User: My target is a STAS domain-containing protein from Streptomyces: MTVRTHLHGDRAVLSPRGEIDCASVPLLDQALNGLPTVTSSVTLDIAEVTFMDSAGLHFVERLHAFGHRRRILARTRNWGSQPSRLREVARRP
My starting antibody Fv is: VH: EVQLVQSGAEVKKPGSSVKVSCKASGGTFSIYSYSWVRQAPGQGLEWMGVIIPVFGKINYAQKFQGRVTITADESTSTAYMELSSLRSEDTAVYYCARGELLDMGADYWGQGTLVTVSS VL: NFMLTQPHSVSESPGKTVTISCTRSSGSIQFHFVQWYQQRPGSAPTTVIYENDERLSGVPDRFSGSIDSSSNSASLTISGLKTEDEADYYCQSGDYSLLLEVFGGGTKLTVL

In silico complex, binder last:
Amino acid sequence: MTVRTHLHGDRAVLSPRGEIDCASVPLLDQALNGLPTVTSSVTLDIAEVTFMDSAGLHFVERLHAFGHRRRILARTRNWGSQPSRLREVARRP
Amino acid sequence: EVQLVQSGAEVKKPGSSVKVSCKASGGTFSIYSYSWVRQAPGQGLEWMGVIIPVFGKINYAQKFQGRVTITADESTSTAYMELSSLRSEDTAVYYCARGELLDMGADYWGQGTLVTVSS
Amino acid sequence: NFMLTQPHSVSESPGKTVTISCTRSSGSIQFHFVQWYQQRPGSAPTTVIYENDERLSGVPDRFSGSIDSSSNSASLTISGLKTEDEADYYCQSGDYSLLLEVFGGGTKLTVL
Repeated sequence: MTVRTHLHGDRAVLSPRGEIDCASVPLLDQALNGLPTVTSSVTLDIAEVTFMDSAGLHFVERLHAFGHRRRILARTRNWGSQPSRLREVARRP
Repeated sequence: EVQLVQSGAEVKKPGSSVKVSCKASGGTFSIYSYSWVRQAPGQGLEWMGVIIPVFGKINYAQKFQGRVTITADESTSTAYMELSSLRSEDTAVYYCARGELLDMGADYWGQGTLVTVSS
Repeated sequence: NFMLTQPHSVSESPGKTVTISCTRSSGSIQFHFVQWYQQRPGSAPTTVIYENDERLSGVPDRFSGSIDSSSNSASLTISGLKTEDEADYYCQSGDYSLLLEVFGGGTKLTVL
């Protein structure tokens, strides 16, 4: 998995490509923690993500917590572009 | 493509219970939030509670605490709301609504279910 | 908890622009997403704006949402008003950490 960070003024977009799982989530955490302090919003764009498990979904929850702590908006986009892999994130009993 | 189809209208006696279903299609059921919102005749929208199936998180509006139960069945992609100890003021249209995982809001709404509570 | 306050009604002529306000009573509006819902008489609500300023697919670009942190408010702006825009409009905001959703009281838009 690779992560691209695009900065447009004070808006940041994290664009991971490949699989988001326990092994790759640290790359996302590193990208998130490396954002400039002037950042006013962060978007996780999952359009190029081919697989996401429960570790990936917990990262999305941490992205929200990061936004709350930093007083910025956090959001995730392009869930509908992940038809083949998101089924593995179904909640376990 | 996204649809939320609710169960049909019901007429209930005071003191009874009602359980409304909301079958979702389009996307992976468990990764969205499912909220229940009601609207009494001539009134505004009133939030009742939410379930987020993937995290097993549930919360209810204080007004309905103790009378409402919200559940989800992932195998049938169906959310449920049960309201007990019905009163005449519970007469309303009950809506389910789907939202993105962290938005705590709605992008798609069910058609609504009229519940009439009368003696 | 917080409240969202909307005007009870607004009216404007076809072709004009209207803005519907939504003021948050406590806590900062800018840290939680605001949605706008449209409800025509006899119909279920539909989402017009989500995540403060994003239009749901199929919503005309004459609908826009904005946040003003200094007044602690959100706004729905409808330009080029059409008679079909006559409806009730609700703002809504939530708090994921509390699993809470709060609705405004609604605004009746009349297009004269």
What does the site look like?

Expert: Every structure and outcome here is computed, with designs judged at their predicted interface, and nothing is measured. H: and L: mark the binder's heavy and light chains, each numbered sequentially, and target residues have no prefix.

H:I31 rests against W79 and L86, H:V54 and H:F55 against L57, and H:L102 against V60 and H64. L:F33 covers strand residues L73, A74 and R75. H:K57 and L:Y96 make polar contacts with E61, while L:E51 and L:E54 form salt bridges with R75 and R77.

User: What happens to binding if we go with H:S30W+H:V54W+L:F31V?

Expert: Predicted binding gets much weaker. Beforehand, H:V54 touches L57, L:F31 touches R71, and H:S30 has no stable partner. The variant cannot be placed reliably, so crowding by the tryptophans and loss of the aromatic ring are only possible explanations.

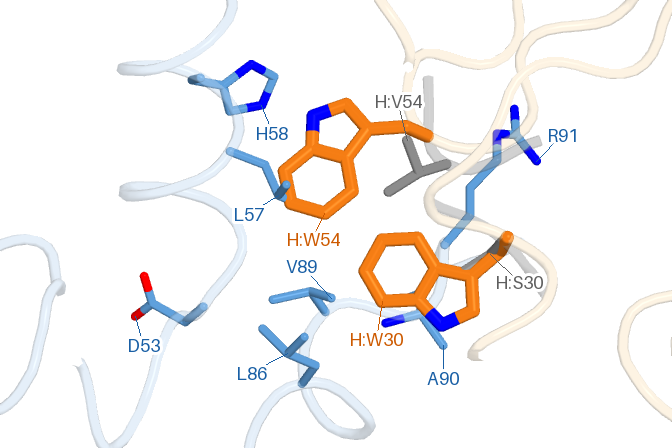
H:V54W and H:S30W are overlaid on the earlier pose near L57, L86 and A90, with old side chains gray, new ones orange and target residues blue. Only one of the repeated predictions is pictured each time, with dashes for its possible hydrogen bonds; only those that persist from model to model count as bonds in the text.

User: Does H:F55R+H:E100I+L:E51D weaken binding?

Expert: Yes, the prediction is far worse. H:F55 originally lies against L57 and E61, H:E100 grazes W79, and L:E51 pairs with R75 and R77. The new pose is uncertain, but arginine may suit L57 poorly, and the shorter aspartate may not reach both target arginines.

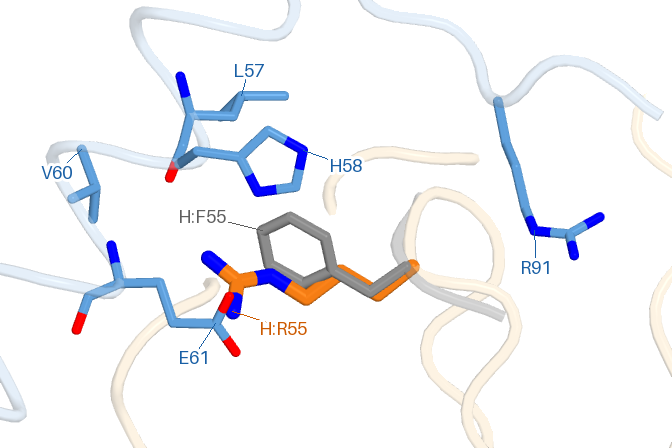
H:F55R is overlaid on the earlier pose near L57, V60 and E61.

User: Explain what H:P53A+H:K57P+L:F33L does to binding.

Expert: It severely impairs modelled binding. H:P53 has no lasting contact, but the other substitutions remove the charge that pairs with E61 and the ring covering L73, A74 and R75. Either loss could matter, and no dependable pose emerges.

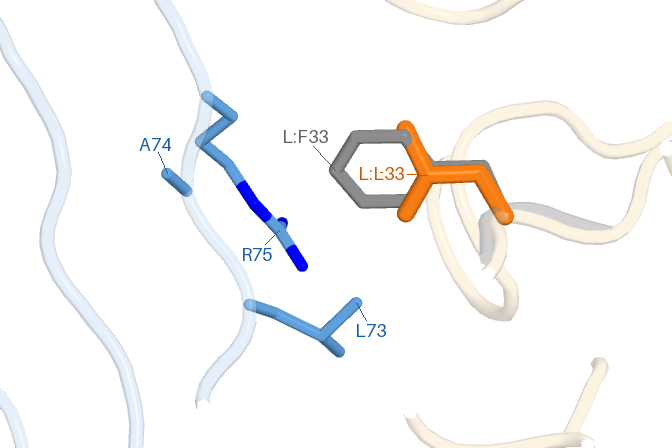
L:F33L is overlaid on the earlier pose beside L73, A74 and R75.

User: Tell me whether L:S28R binds better or worse than the best design so far.

Expert: Worse, by prediction. Neither serine nor arginine holds a target contact at this CDR-L1 position, so the contacts do not explain it.

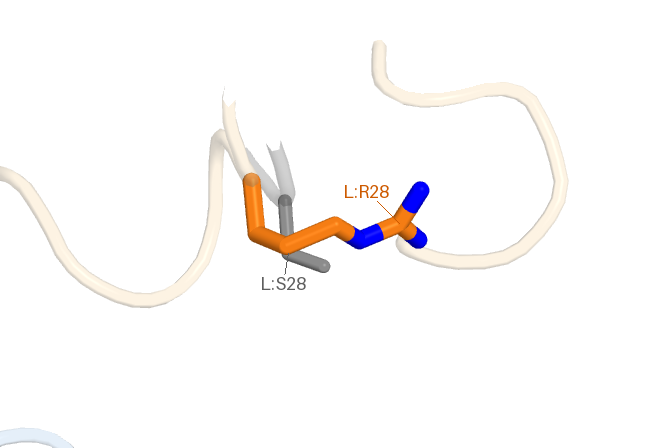
L:S28R is shown with no target residue near enough to draw.

User: Is binding lower or higher after L:Y96R?

Expert: Lower, as computed. This CDR-L3 tyrosine hydrogen-bonds to E61 and leans on H64. Arginine could in principle pair with E61, but its placement is unresolved, and charge seems no substitute for the ring and hydroxyl. The starting design stays.

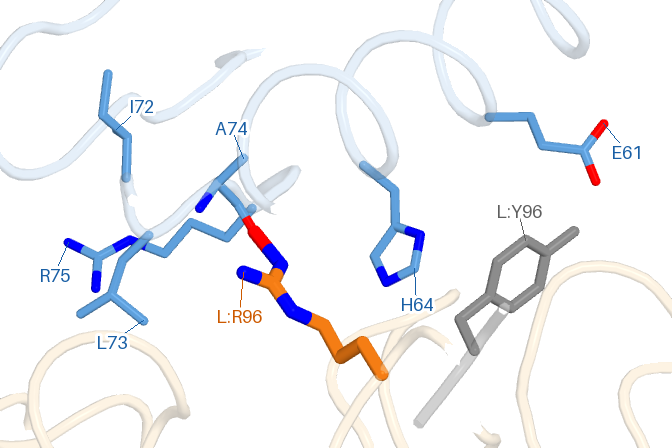
L:Y96R is shown near E61 and H64.

User: What happens if we go with H:G56D+H:D103N?

Expert: Predicted binding improves, making this the best design so far. Neither position, in CDR-H2 and CDR-H3 respectively, holds a target contact before or after. A salt bridge appears between H:E74 and R91, so the benefit may be indirect. Both substitutions carry forward.

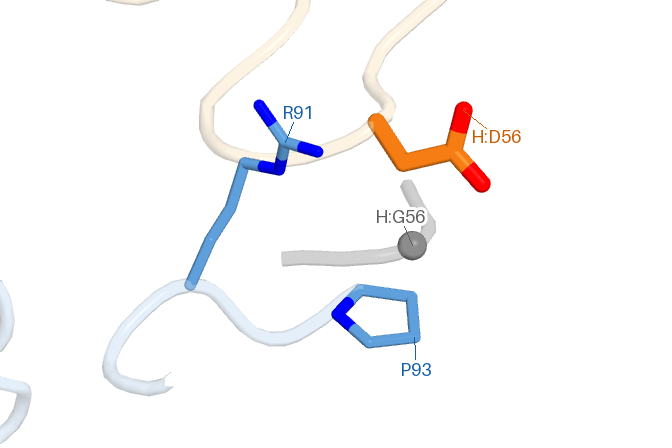
H:G56D is shown near R91 and P93.

User: Does H:L102M+L:D53G weaken binding?

Expert: Yes, it is expected to. Methionine keeps the leucine's contacts with V60 and H64 and adds E61, but glycine gives up the salt bridge from L:D53 to R11. The bridges from H:E74 to R91 and L:E54 to R75 also go, so lost charge pairing plausibly contributes.

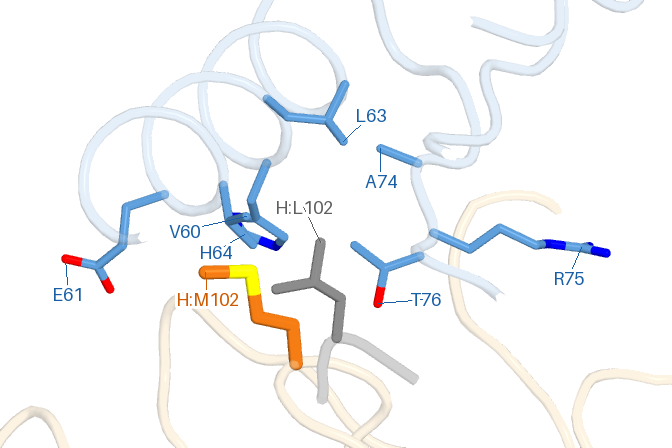
H:L102M is shown among V60, E61 and H64.

User: Explain what L:F33V does to binding.

Expert: It greatly impairs predicted binding. No trustworthy pose remains, but valine is probably too small to span L73, A74 and R75 as this CDR-L1 phenylalanine does.

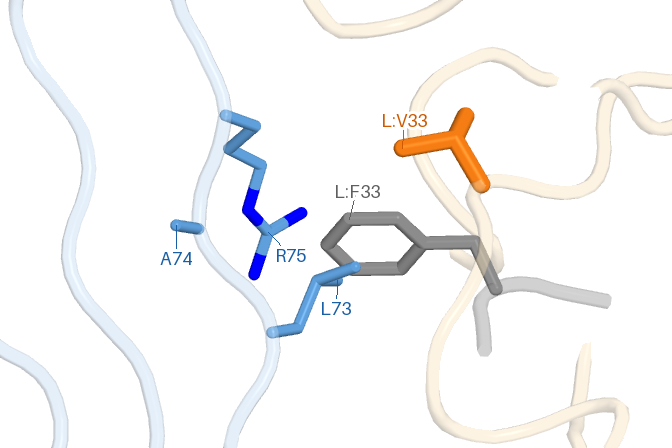
L:F33V is shown beside L73, A74 and R75.

User: Is H:I31R+H:V54I+H:E100D better or worse than the best design so far?

Expert: Worse, in the model. H:R31 retains W79 and L86 and adds a hydrogen bond to the Q82 backbone, H:I54 reaches V89 as well as L57, and H:D56 pairs with R92. However, H:D100 loses faint contacts with T76 and W79, and H:E74 releases R91. Added contacts evidently do not guarantee a gain.

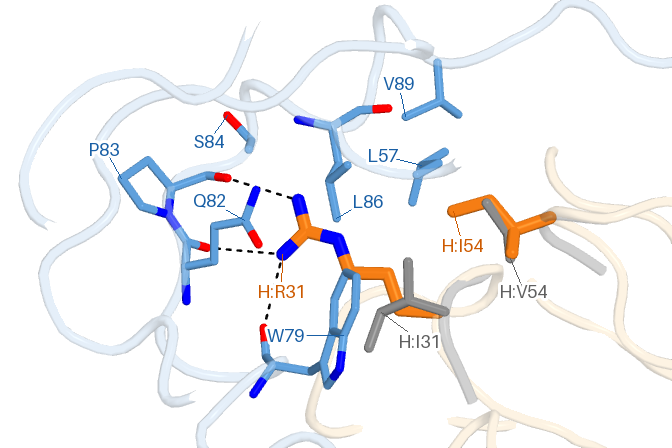
H:I31R and H:V54I are shown with L57, W79, Q82, L86 and V89.

User: Is binding lower or higher after H:G27Y+H:S30Y+H:D56G?

Expert: Predicted binding is higher, and all three carry forward. Where serine has no stable partner, H:Y30 in CDR-H1 nestles against L86, R87 and A90 and hydrogen-bonds to their backbone. H:F55 gains V60, while H:E74 loses R91. The other two positions make no lasting contact before or after, so H:Y30 is the likeliest contributor, though this round does not isolate it.

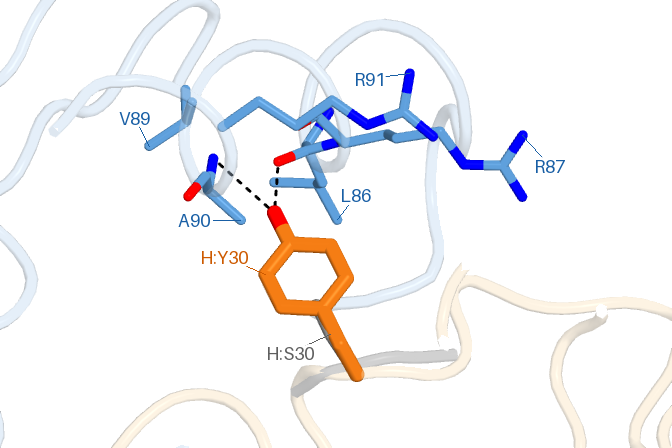
H:S30Y is shown with L86, R87 and A90.

User: What happens if we go with L:F33V on this new background?

Expert: Computed binding gets much weaker. Valine touches L73 but misses A74 and R75. Although L:E51 gains a backbone hydrogen bond with R75, H:Y30 loses its hydrogen bonds to L86 and R87, suggesting that the phenylalanine helps seat the whole Fv.

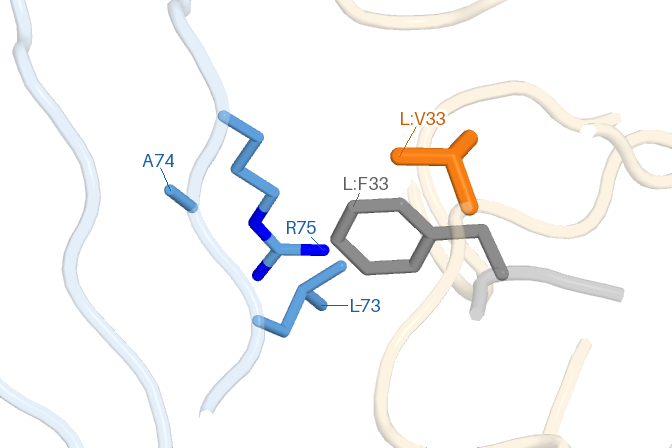
L:F33V is shown with target residues L73, A74 and R75.

User: Does H:Y30L+L:Y96L+L:S97G weaken binding?

Expert: Yes, sharply, according to the prediction. H:L30 retains only A90, and L:L96 keeps H64 without the hydrogen bond to E61. L:G97 drops glancing contacts with H64 and H68. Leucine's side chain cannot hydrogen-bond, so the missing tyrosine hydroxyls are a plausible cause.

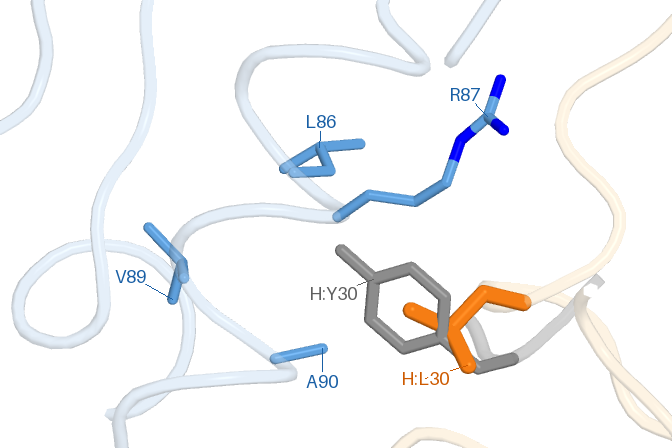
H:Y30L is shown near L86, R87 and A90.

User: Explain what H:Y30W+H:K57I+H:E100H does to binding.

Expert: It impairs modelled binding. Tryptophan touches only R87, without tyrosine's backbone hydrogen bonds, and H:H100 stays marginal, like the glutamate. E61 loses both its salt bridge to H:K57 and its hydrogen bond to L:Y96, and H:F55 leaves L57. The polar losses probably contribute.

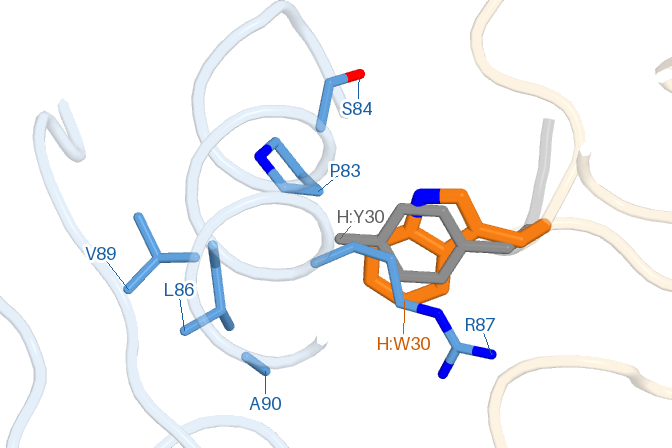
H:Y30W is shown near L86, R87 and A90.

User: Tell me whether H:L101P+L:S97I binds better or worse than the best design so far.

Expert: Worse, as predicted. Proline preserves the leucine's contact with W79, which H:E100 now also presses against. L:I97 settles on A65 and H68, where serine only skims H64 and H68. The contacts do not explain the decline, though proline might strain CDR-H3.

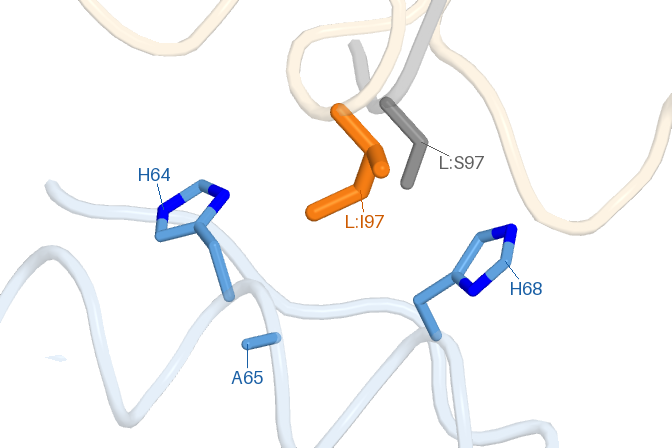
L:S97I is shown beside H64, A65 and H68.

User: Is binding lower or higher after H:E100Q+H:L102M+L:H32L?

Expert: Lower, in the calculation. H:Q100 loses faint contacts with T76 and R77, H:M102 trades A74 for E61, and L:L32 brushes L73 as histidine does. H:V54 also leaves L57 and H:F55 leaves V60, so looser hydrophobic packing may be responsible.

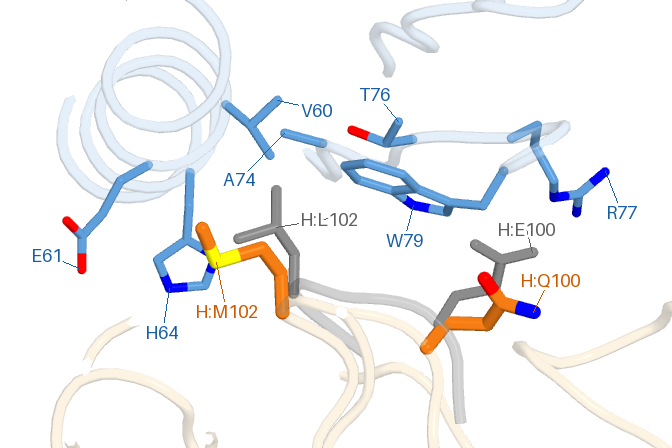
H:L102M and H:E100Q are shown with V60, H64, A74, R77 and W79.

User: What happens if we go with H:D107K?

Expert: Predicted binding improves, and the substitution is kept. The CDR-H3 aspartate has no stable target partner, while lysine sits near R77, where like charges should repel. H:L102 gains T76 and H:F55 loses V60, so the loop may settle differently, but the contacts give no clear reason.

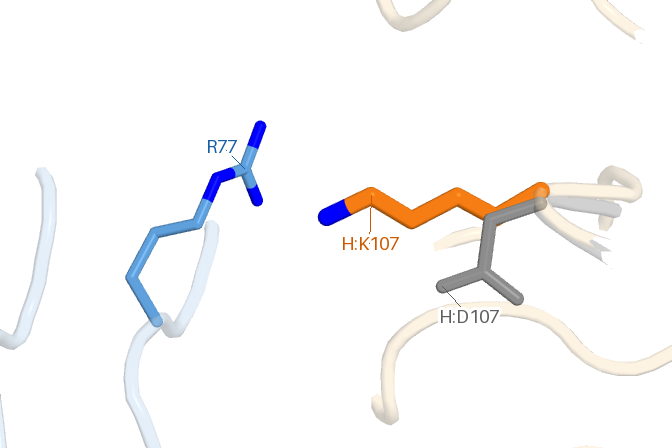
H:D107K is shown near R77.

User: Does H:L102T+L:F33V+L:N52S weaken binding?

Expert: Yes, a large loss is predicted. H:T102 only grazes V60 and E61, where leucine fits against V60, H64, A74 and T76. L:V33 keeps only R75, and L:S52 shifts a faint contact from L73 to R75. H:Y30 again loses hydrogen bonds to L86 and R87. Judging from earlier rounds, L:F33V alone could explain the drop.

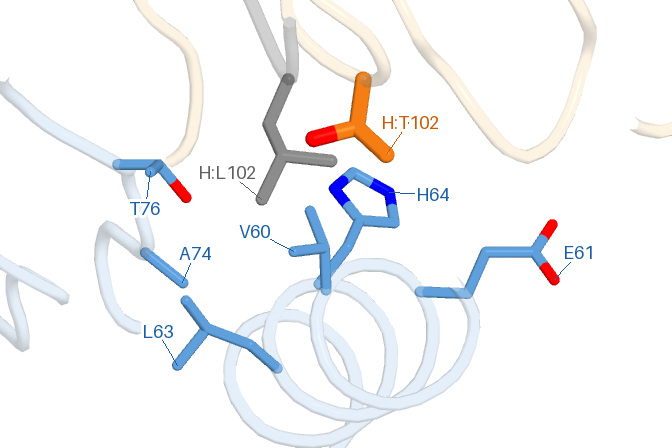
H:L102T is shown among V60, H64, A74 and T76.

User: Which design is best overall?

Expert: It carries H:G27Y+H:S30Y+H:D103N+H:D107K, with H:G56 restored, and is predicted to bind far better than the start, with a confidently modelled interface: VH: EVQLVQSGAEVKKPGSSVKVSCKASGYTFYIYSYSWVRQAPGQGLEWMGVIIPVFGKINYAQKFQGRVTITADESTSTAYMELSSLRSEDTAVYYCARGELLNMGAKYWGQGTLVTVSS VL: NFMLTQPHSVSESPGKTVTISCTRSSGSIQFHFVQWYQQRPGSAPTTVIYENDERLSGVPDRFSGSIDSSSNSASLTISGLKTEDEADYYCQSGDYSLLLEVFGGGTKLTVL

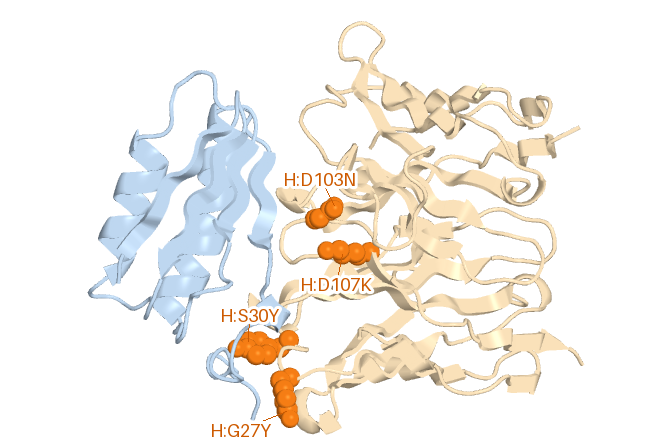
The whole complex shows the target pale blue, the binder pale orange and side chains that differ from the start as orange spheres.

User: What does this target want from a binder?

Expert: The predictions most clearly favor an aromatic L:F33 across L73, A74 and R75, and L:Y96 against E61 and H64. Combined substitutions also point to H:Y30, with its ring and hydroxyl at L86 and R87, and to hydrophobic H:L102 against V60, H64, A74 and T76. The favored design covers L57 with H:V54 and H:F55, and W79 with H:I31, H:Y32 and H:L101.

It also keeps complementary charges: H:K57 for E61, and L:E51, L:D53 and L:E54 for the target's R75, R11 and R77. H:K107 is a favored exception that charge alone would not suggest.

The predictions disfavor shrinking L:F33 or putting arginine in place of L:Y96 or L:S28. Less certainly, they argue against replacing H:Y30 or H:L102, or removing the salt bridges to E61 and R11.